A nanobody against a bacterial Knr4/Smi1-like domain protein

The target was a bacterial Knr4/Smi1-like domain-containing protein, with this sequence: MDLLSLGEIQRLLLKQYEAFNREIAELNMKNSSLSDDDLVAALNIQLPESFKELILLYDFGELNIGGVFFGQKGDYVEFLKSSNEPGVDPAWWGQGSRPQDRLMIAGTDGYVILLNIADGSIAAYLRTEDYTANKRIADDFERLVRGAGTIYFARKTSEDKRALGEEIARKCGTDVRVKFWEELAQGIT

The binder began as this 124-residue nanobody: QVQLQESGGGLVQAGGSLRLSCTVSGRTSSYAAMGWFRQAAGKGREFVAAMFEATGRTYHTDSVKGRFTISKDSAKNTMYLQMNSLKPEDTAVYYCAHFEPYINDGKTITEQNWGQGTQVTVSS

Predicted structure:
């Protein structure tokens, strides 16, 4: 199966909530009101175009797709700042300064998810490990979101959730031995 | 097939409290949207509160905001509605509901499941 598009994921999330209250549904996976200048002012980081393009289009704040969360409150830029600024405690990088080439952009219960600022690729590592153990899970941010959304809406009818996760991993550009997507599809991240 | 069982209804005096429970069994998903609806005698079913696992958000209709609180015990696969400061206007049959959109064979489906209901009666 192909990865769901961002538009399809947005529509399905809206549909999930319409039965209860349309206003709640309309707040799910919102369009962004950010400008390029807003990002520069907030983060003071040259972001890869593949990541910047999406966060200027969508506000991922407070979104949780299939156990992948993009912050708990506030807009997405607020999450990015609070997770990566000097003095955050505990710091995901441990001691010293945050590595200049990495940014925490999402997480699961068990994983920290990092953006490689140089090339836009996405990696994850277990919260019980040092961040240097991170492994590639997606070619870019779009694939991360599309992979999570596809699992979220397809897993219910999948006869083999591990095989679903393996297929998603391949379409996302995940390292062959990395189990992130298989665990997400099985609901164990 | 998801099955929902409500409990905790009963008779209570105005100003009192009750906690409703909804136990989920069968093929369940933590990604589903769950909530409470109520239906007073001779009236339509109305929305009370919802919990959305995908966003971690809860929502309460205005007439119960500040008095009712929806919550979940994931270990017991049980959703709760804590109802405080009850009013006679809260008298109704309360239903637990579960809604789950998903993809099957390229088609979008929204599964809907309802409990049998539990009566709440608030005396003046």
């Amino acid at each position: 199966m192909d990865l769901l598009s961002l538009g399809e994921i947005q529509r399905l999330l809206l549909k999930q909530y319409e039965a209860f209250n349309r206003e709640i549904a309309e707040l799910n996976m919102k369009n962004s009101s950010l400008s390029d200048d807003d990002l520069v002012a907030a983060l003071n980081i040259q972001l890869p175009e593949s990541f910047k393009e999406l966060i200027l289009l969508y506000d991922f704040g407070e979104l949780n797709i299939g156990g992948v969360f993009f912050g708990q409150k506030g807009d997405y830029v607020e999450f990015l700042k609070s997770s990566n600024e000097p003095g955050v405690d505990p710091a995901w990088w441990g001691q010293g300064s945050r590595p200049q080439d990495r940014l925490m952009i999402a997480g699961t219960d068990g994983y920290v998810i990092l953006l490689n600022i140089a090339d836009g690729s996405i990696a994850a590592y277990l919260r019980t490990e040092d961040y240097t153990a991170n492994k590639r899970i997606a070619d870019d941010f779009e694939r991360l979101v599309r992979g999570a959304g596809t699992i979220y809406f397809a897993r219910k009818t999948s006869e083999d959730k591990r095989a679903l996760g393996e297929e998603i991993a391949r379409k996302c550009g995940t390292d062959v031995r990395v189990k992130f997507w298989e665990e997400l599809a099985q609901g164990i991240t | 097939q998801v099955q929902l069982q409500e409990s905790g209804g009963g008779l209570v005096q105005a100003g009192g409290s009750l906690r409703l429970s909804c136990t989920v069994s069968g093929r369940t998903s933590s990604y589903a949207a769950m909530g409470w609806f109520r239906q007073a005698a001779g009236k339509g079913r109305e929305f009370v509160a919802a919990m959305f696992e995908a966003t971690g958000r809860t929502y309460h209709t205005d007439s119960v905001k500040g008095r009712f609180t929806i919550s979940k015990d994931s270990a017991k696969n049980t959703m709760y509605l804590q109802m405080n400061s009850l009013k006679p206007e809260d008298t109704a049959v309360y239903y637990c509901a579960h809604f789950e959109p998903y993809i099957n064979d390229g088609k979008t489906i929204t599964e809907q499941n309802w409990g049998q209901g539990t009566q709440v009666t608030v005396s003046s």

The site lay on the target's helical stretches around L12–F20, A25–L27 and T150–T157, together with nearby loop residues and N64 on a strand. Numbering runs sequentially along each chain rather than following an antibody scheme. All structures and effects on binding here are a prediction model's informed guesses, not measurements.

Each design added swaps to the baseline, the best nanobody so far. At first this was the starting sequence, which the model could not place on the target with confidence.

The first design, Y31→T in CDR1, brought no predicted change from the baseline. Neither the aromatic ring nor the small hydroxyl side chain gave a settled pose, so there were no contacts to compare.

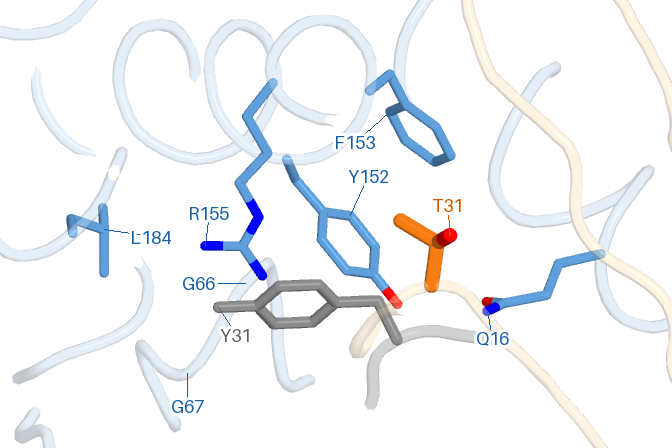
Y31→T near target Y152 and R155, with the old side chain gray, the new one orange and target residues blue. These views use one predicted model apiece and draw its polar contacts as dashes; the discussion ignores those that don't recur across predictions.

Per the model, binding after Y102→N and T110→E, both in CDR3, moved downward. The pair removed a ring and added a negative charge, but with the pose still uncertain, neither could be blamed individually.

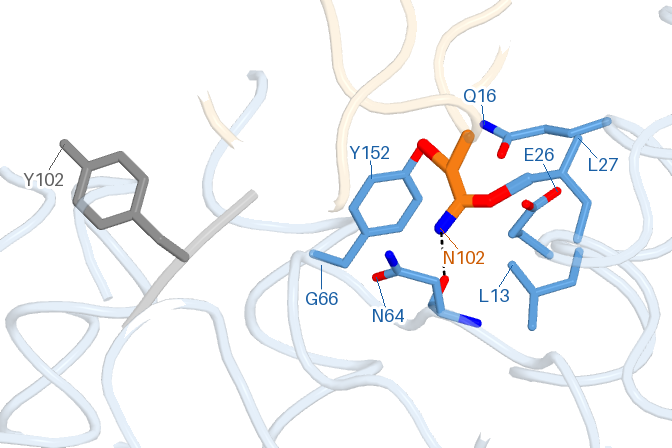
Y102→N near target Q16, N64 and Y152, with the old binder overlaid on the new pose.

With G35→K in CDR1 and A54→L and Y59→H in CDR2, predicted binding came out weaker. Position 35 usually has limited room in a nanobody, so lysine may have fitted poorly, though no reliable pose supported that guess.

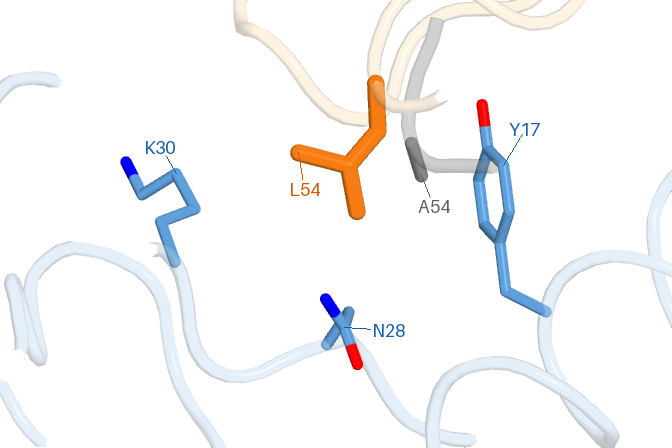
A54→L near target Y17, N28 and K30, with the old binder overlaid on the new pose.

Once Y59→L and I103→F were introduced, the nanobody was expected to bind more weakly. One ring left CDR2 and another entered CDR3, without producing a dependable interface.

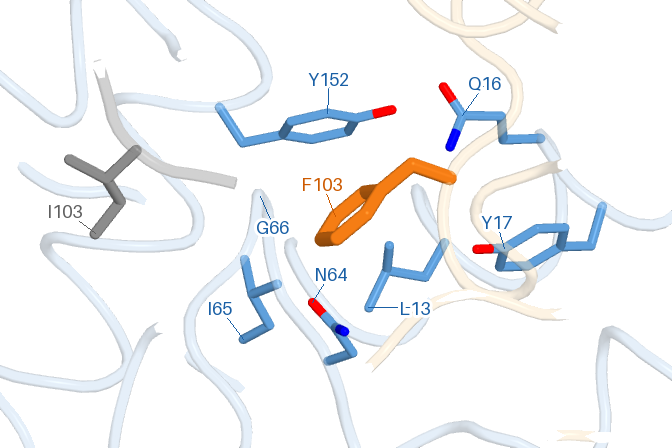
I103→F near target Q16, Y17 and Y152, with the old binder overlaid on the new pose.

The pairing of R57→N in CDR2 with Y102→W was a predicted regression. It removed a positive charge and enlarged a ring, and the placement stayed too doubtful to explain the loss.

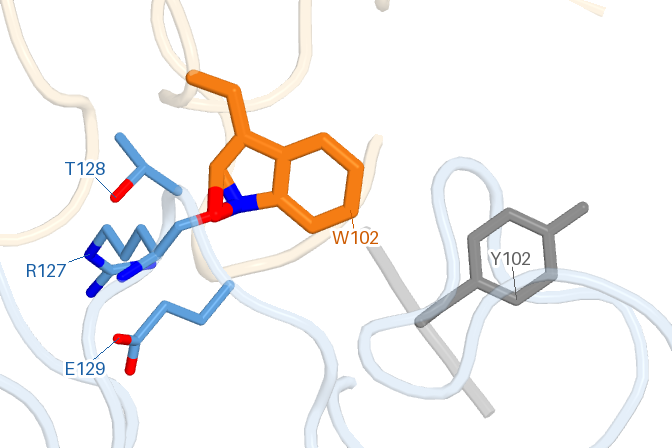
Y102→W near target R127, T128 and E129, with the old binder overlaid on the new pose.

Modelled binding after T55→E, R57→S and I103→M also moved downward. CDR2 became more negative and CDR3 gained a flexible side chain, but again no trustworthy contacts emerged.

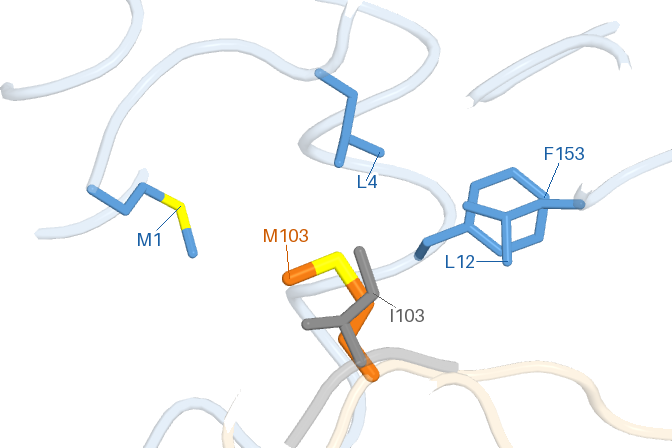
I103→M near target L4, L12 and F153.

With Y59→M alone, computed binding came out weaker than the baseline's. This swap isolated position 59, hinting that tyrosine's ring or hydroxyl offered something methionine could not, even while the pose was unresolved.

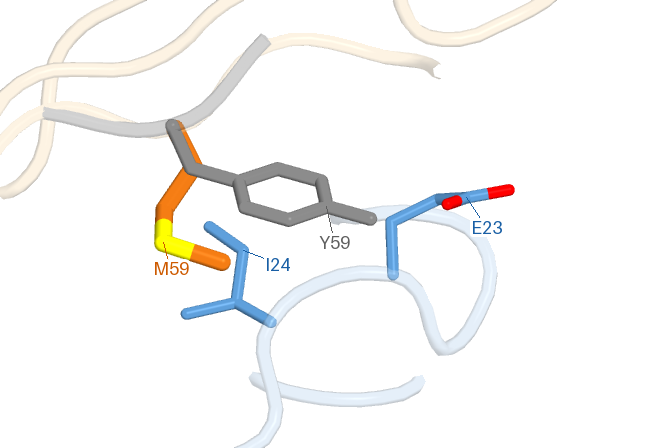
Y59→M near target E23 and I24, with the old binder overlaid on the new pose.

Once Y31→A, R57→Y and, in CDR3, E100→Y were introduced, the nanobody became a weaker binder in the model. Two charges had given way to rings, with no firm pose to show which change mattered.

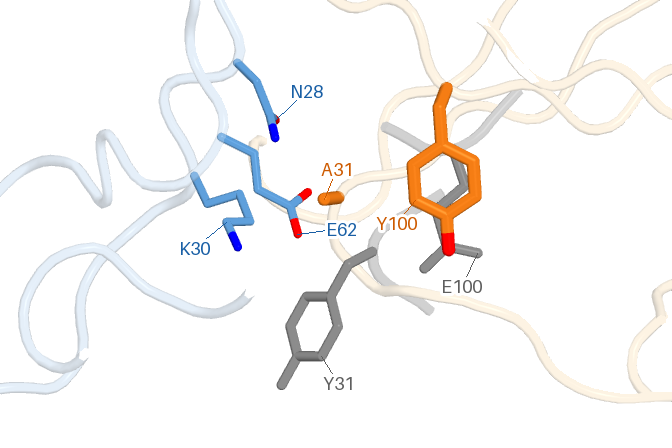
Y31→A and E100→Y with target N28, K30 and E62, the old binder overlaid on the new pose.

The CDR3 swaps Y102→H and T108→S were another predicted regression. Both trimmed side chains, but no dependable contacts accounted for the result.

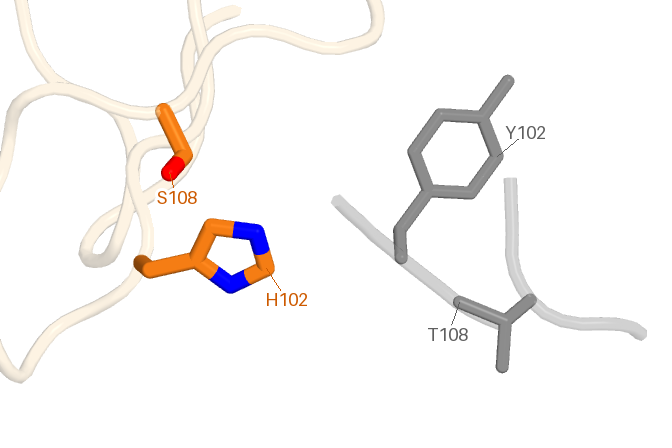
Y102→H and T108→S, with the old binder overlaid on the new pose and no target residue close enough to draw.

Per the model, binding after A33→S and G35→D in CDR1, plus T110→Y, fell. As with lysine, a charge at 35 may have been awkward, but the pose remained uncertain and the starting sequence was still the baseline.

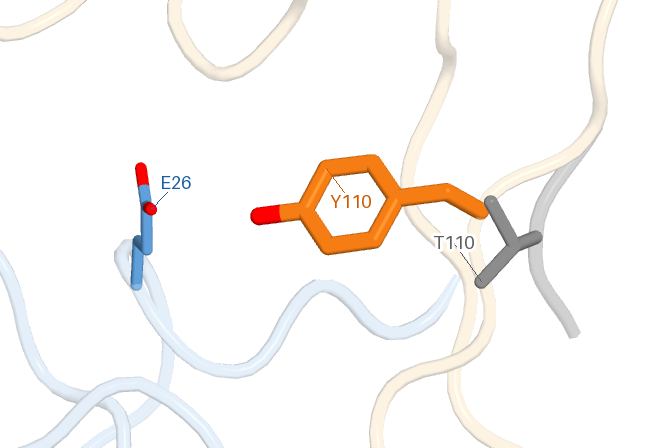
T110→Y near target E26, with the old binder overlaid on the new pose.

With N104→D in CDR3, predicted binding came out stronger, and this design became the baseline. A credible pose appeared, with D104 resting against target T157. Aspartate keeps asparagine's shape while adding a negative charge, which may have suited a helix carrying target R155 and K156. D104 formed no salt bridge, however, so its contact only partly explained the gain.

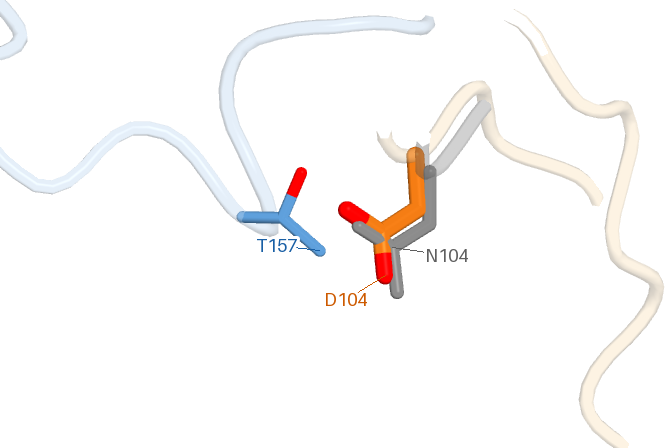
N104→D beside target T157.

Once F99→W and Y102→I were introduced in CDR3, the nanobody became a far weaker predicted binder. In the baseline, F99 had lain against target A19 and F20, and Y102 against target K156 and T157. Now the model could no longer place the nanobody reliably. Tryptophan may have crowded the first patch, or isoleucine may have covered the second less well than a flat ring.

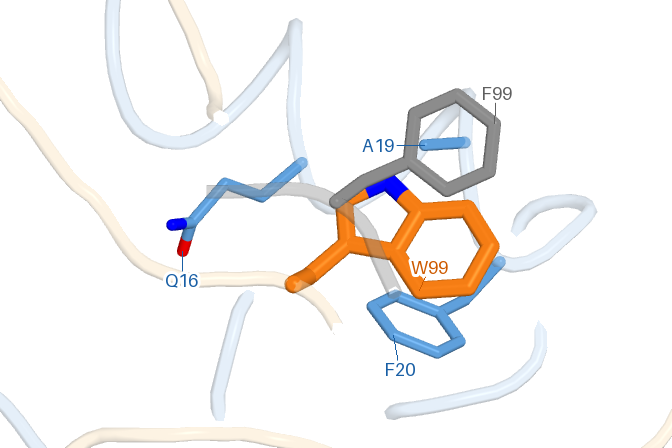
F99→W beside target Q16, A19 and F20.

The design with Y31→F and, in CDR2, F52→N showed essentially no predicted change, and was not kept. Binder Y31 had touched target G66, Y152 and R155, with hydrogen bonds to the latter two. F31 kept only the packing on G66 and Y152. Binder F52 had covered target Y17, F20 and I24, whereas N52 reached just Y17, which binder A33 now also touched. The shorter list of contacts did not explain the even outcome.

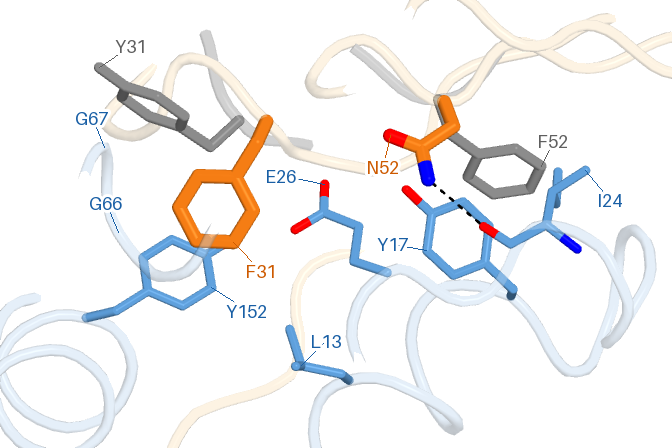
Y31→F and F52→N near target Y17, I24 and Y152, with the old binder overlaid on the new pose.

Per the model, binding after S30→D and A33→T in CDR1 and D105→G in CDR3 moved sharply upward, giving a new baseline. Binder A33 had simply touched target Q16 and F20. T33 stayed against F20 and hydrogen-bonded to Q16, a natural fit for a side chain with both a methyl and a hydroxyl. Positions 30 and 105 had no lasting target contact before or after.

The surroundings shifted too. Binder F47, A50 and F52 gained contacts with target E23, I24 and E26, respectively. Binder F52 left target Y17, binder I103 left target L12, and binder R57 lost a salt bridge to target E62. T33 offered the most visible explanation, but the three swaps were never separated.

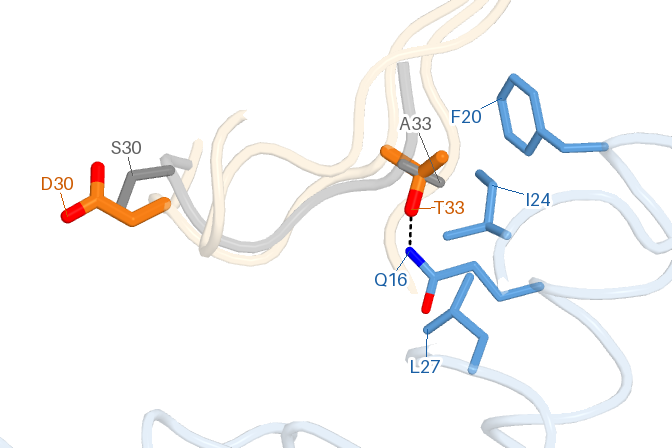
A33→T and S30→D, with target Q16, F20, I24 and L27.

With Y31→T and, in CDR3, P101→G, predicted binding came out stronger, and both swaps were carried forward. Binder Y31 had packed and hydrogen-bonded across target G66, G67, Y152 and R155, while T31 merely leaned on Y152. Binder P101 had sat against target Q16 and F153, which G101 only grazed. Binder T110 gained target K15, but binder R57 lost its packing on target E26, and binder E111 its salt bridge to target K156.

The contacts therefore did not account for the gain. Perhaps smaller residues and a freer backbone let the loops settle better. Y31→T had been neutral in the starting sequence, so either glycine or the changed context may have made the difference.

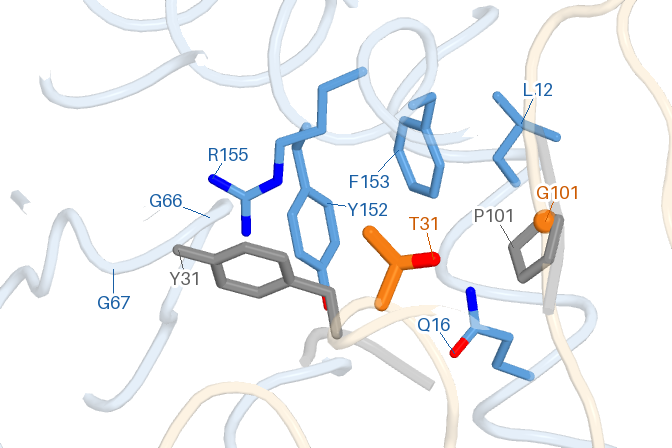
Y31→T and P101→G near target Q16, Y152, F153 and R155.

Once F52→P and D104→W were introduced, the nanobody was predicted to bind far more weakly. Binder F52 had spanned target I24, E26, L27, N64 and Y152, and D104 had touched target T157. Afterwards no reliable pose remained. Proline removed a broad ring and constrained the backbone, while tryptophan replaced the helpful aspartate with uncharged bulk. Either could have caused the loss.

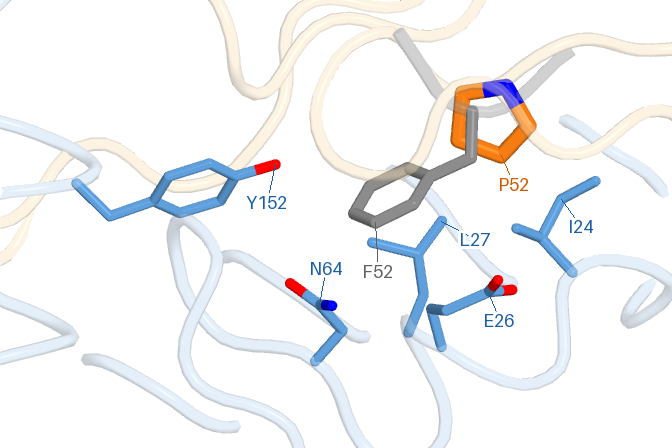
F52→P near target I24, L27 and Y152, with the variant overlaid on the earlier design's pose.

The best design overall carried S30→D, Y31→T, A33→T, P101→G, N104→D and D105→G. It was predicted to bind far better than the start, with a moderately confident interface. Its sequence was: QVQLQESGGGLVQAGGSLRLSCTVSGRTSDTATMGWFRQAAGKGREFVAAMFEATGRTYHTDSVKGRFTISKDSAKNTMYLQMNSLKPEDTAVYYCAHFEGYIDGGKTITEQNWGQGTQVTVSS

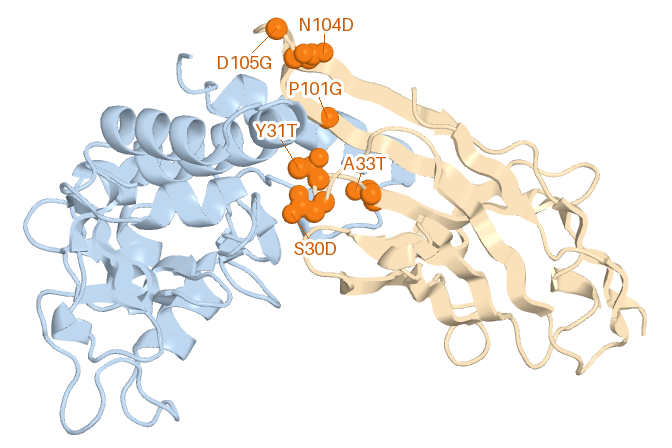
The final complex, with the target pale blue, the binder pale orange and side chains that differ from the start as orange spheres.

The predictions favored nonpolar cover for target F20, supplied by binder F99, A97, T33 and framework F37, with T33 also hydrogen-bonding to target Q16. Around target E23–L27, they favored aromatic residues: binder F52 over I24 and L27, framework F47 against E23, and Y59 packing while hydrogen-bonding to E26 and the A25 backbone. Binder R57 supplied a positive partner for target E26.

Along the other helix, the model favored acidic side chains. In the final complex, binder D30 formed a salt bridge with target R155, E100 formed one with target K156, and D104 touched target T157. Binder Y102 lay across target K156 and T157, while I103 packed on target L4, F153 and A154 and made a backbone hydrogen bond to F153. Small residues at binder 31, 101 and 105 accompanied the gains.

The predictions argued against methionine at binder 59 and, above all, against pairing F99→W with Y102→I or F52→P with D104→W. Designs that charged position 35 or replaced R57, Y102 or I103 also fared worse, though always alongside other swaps, so those cautions are more tentative.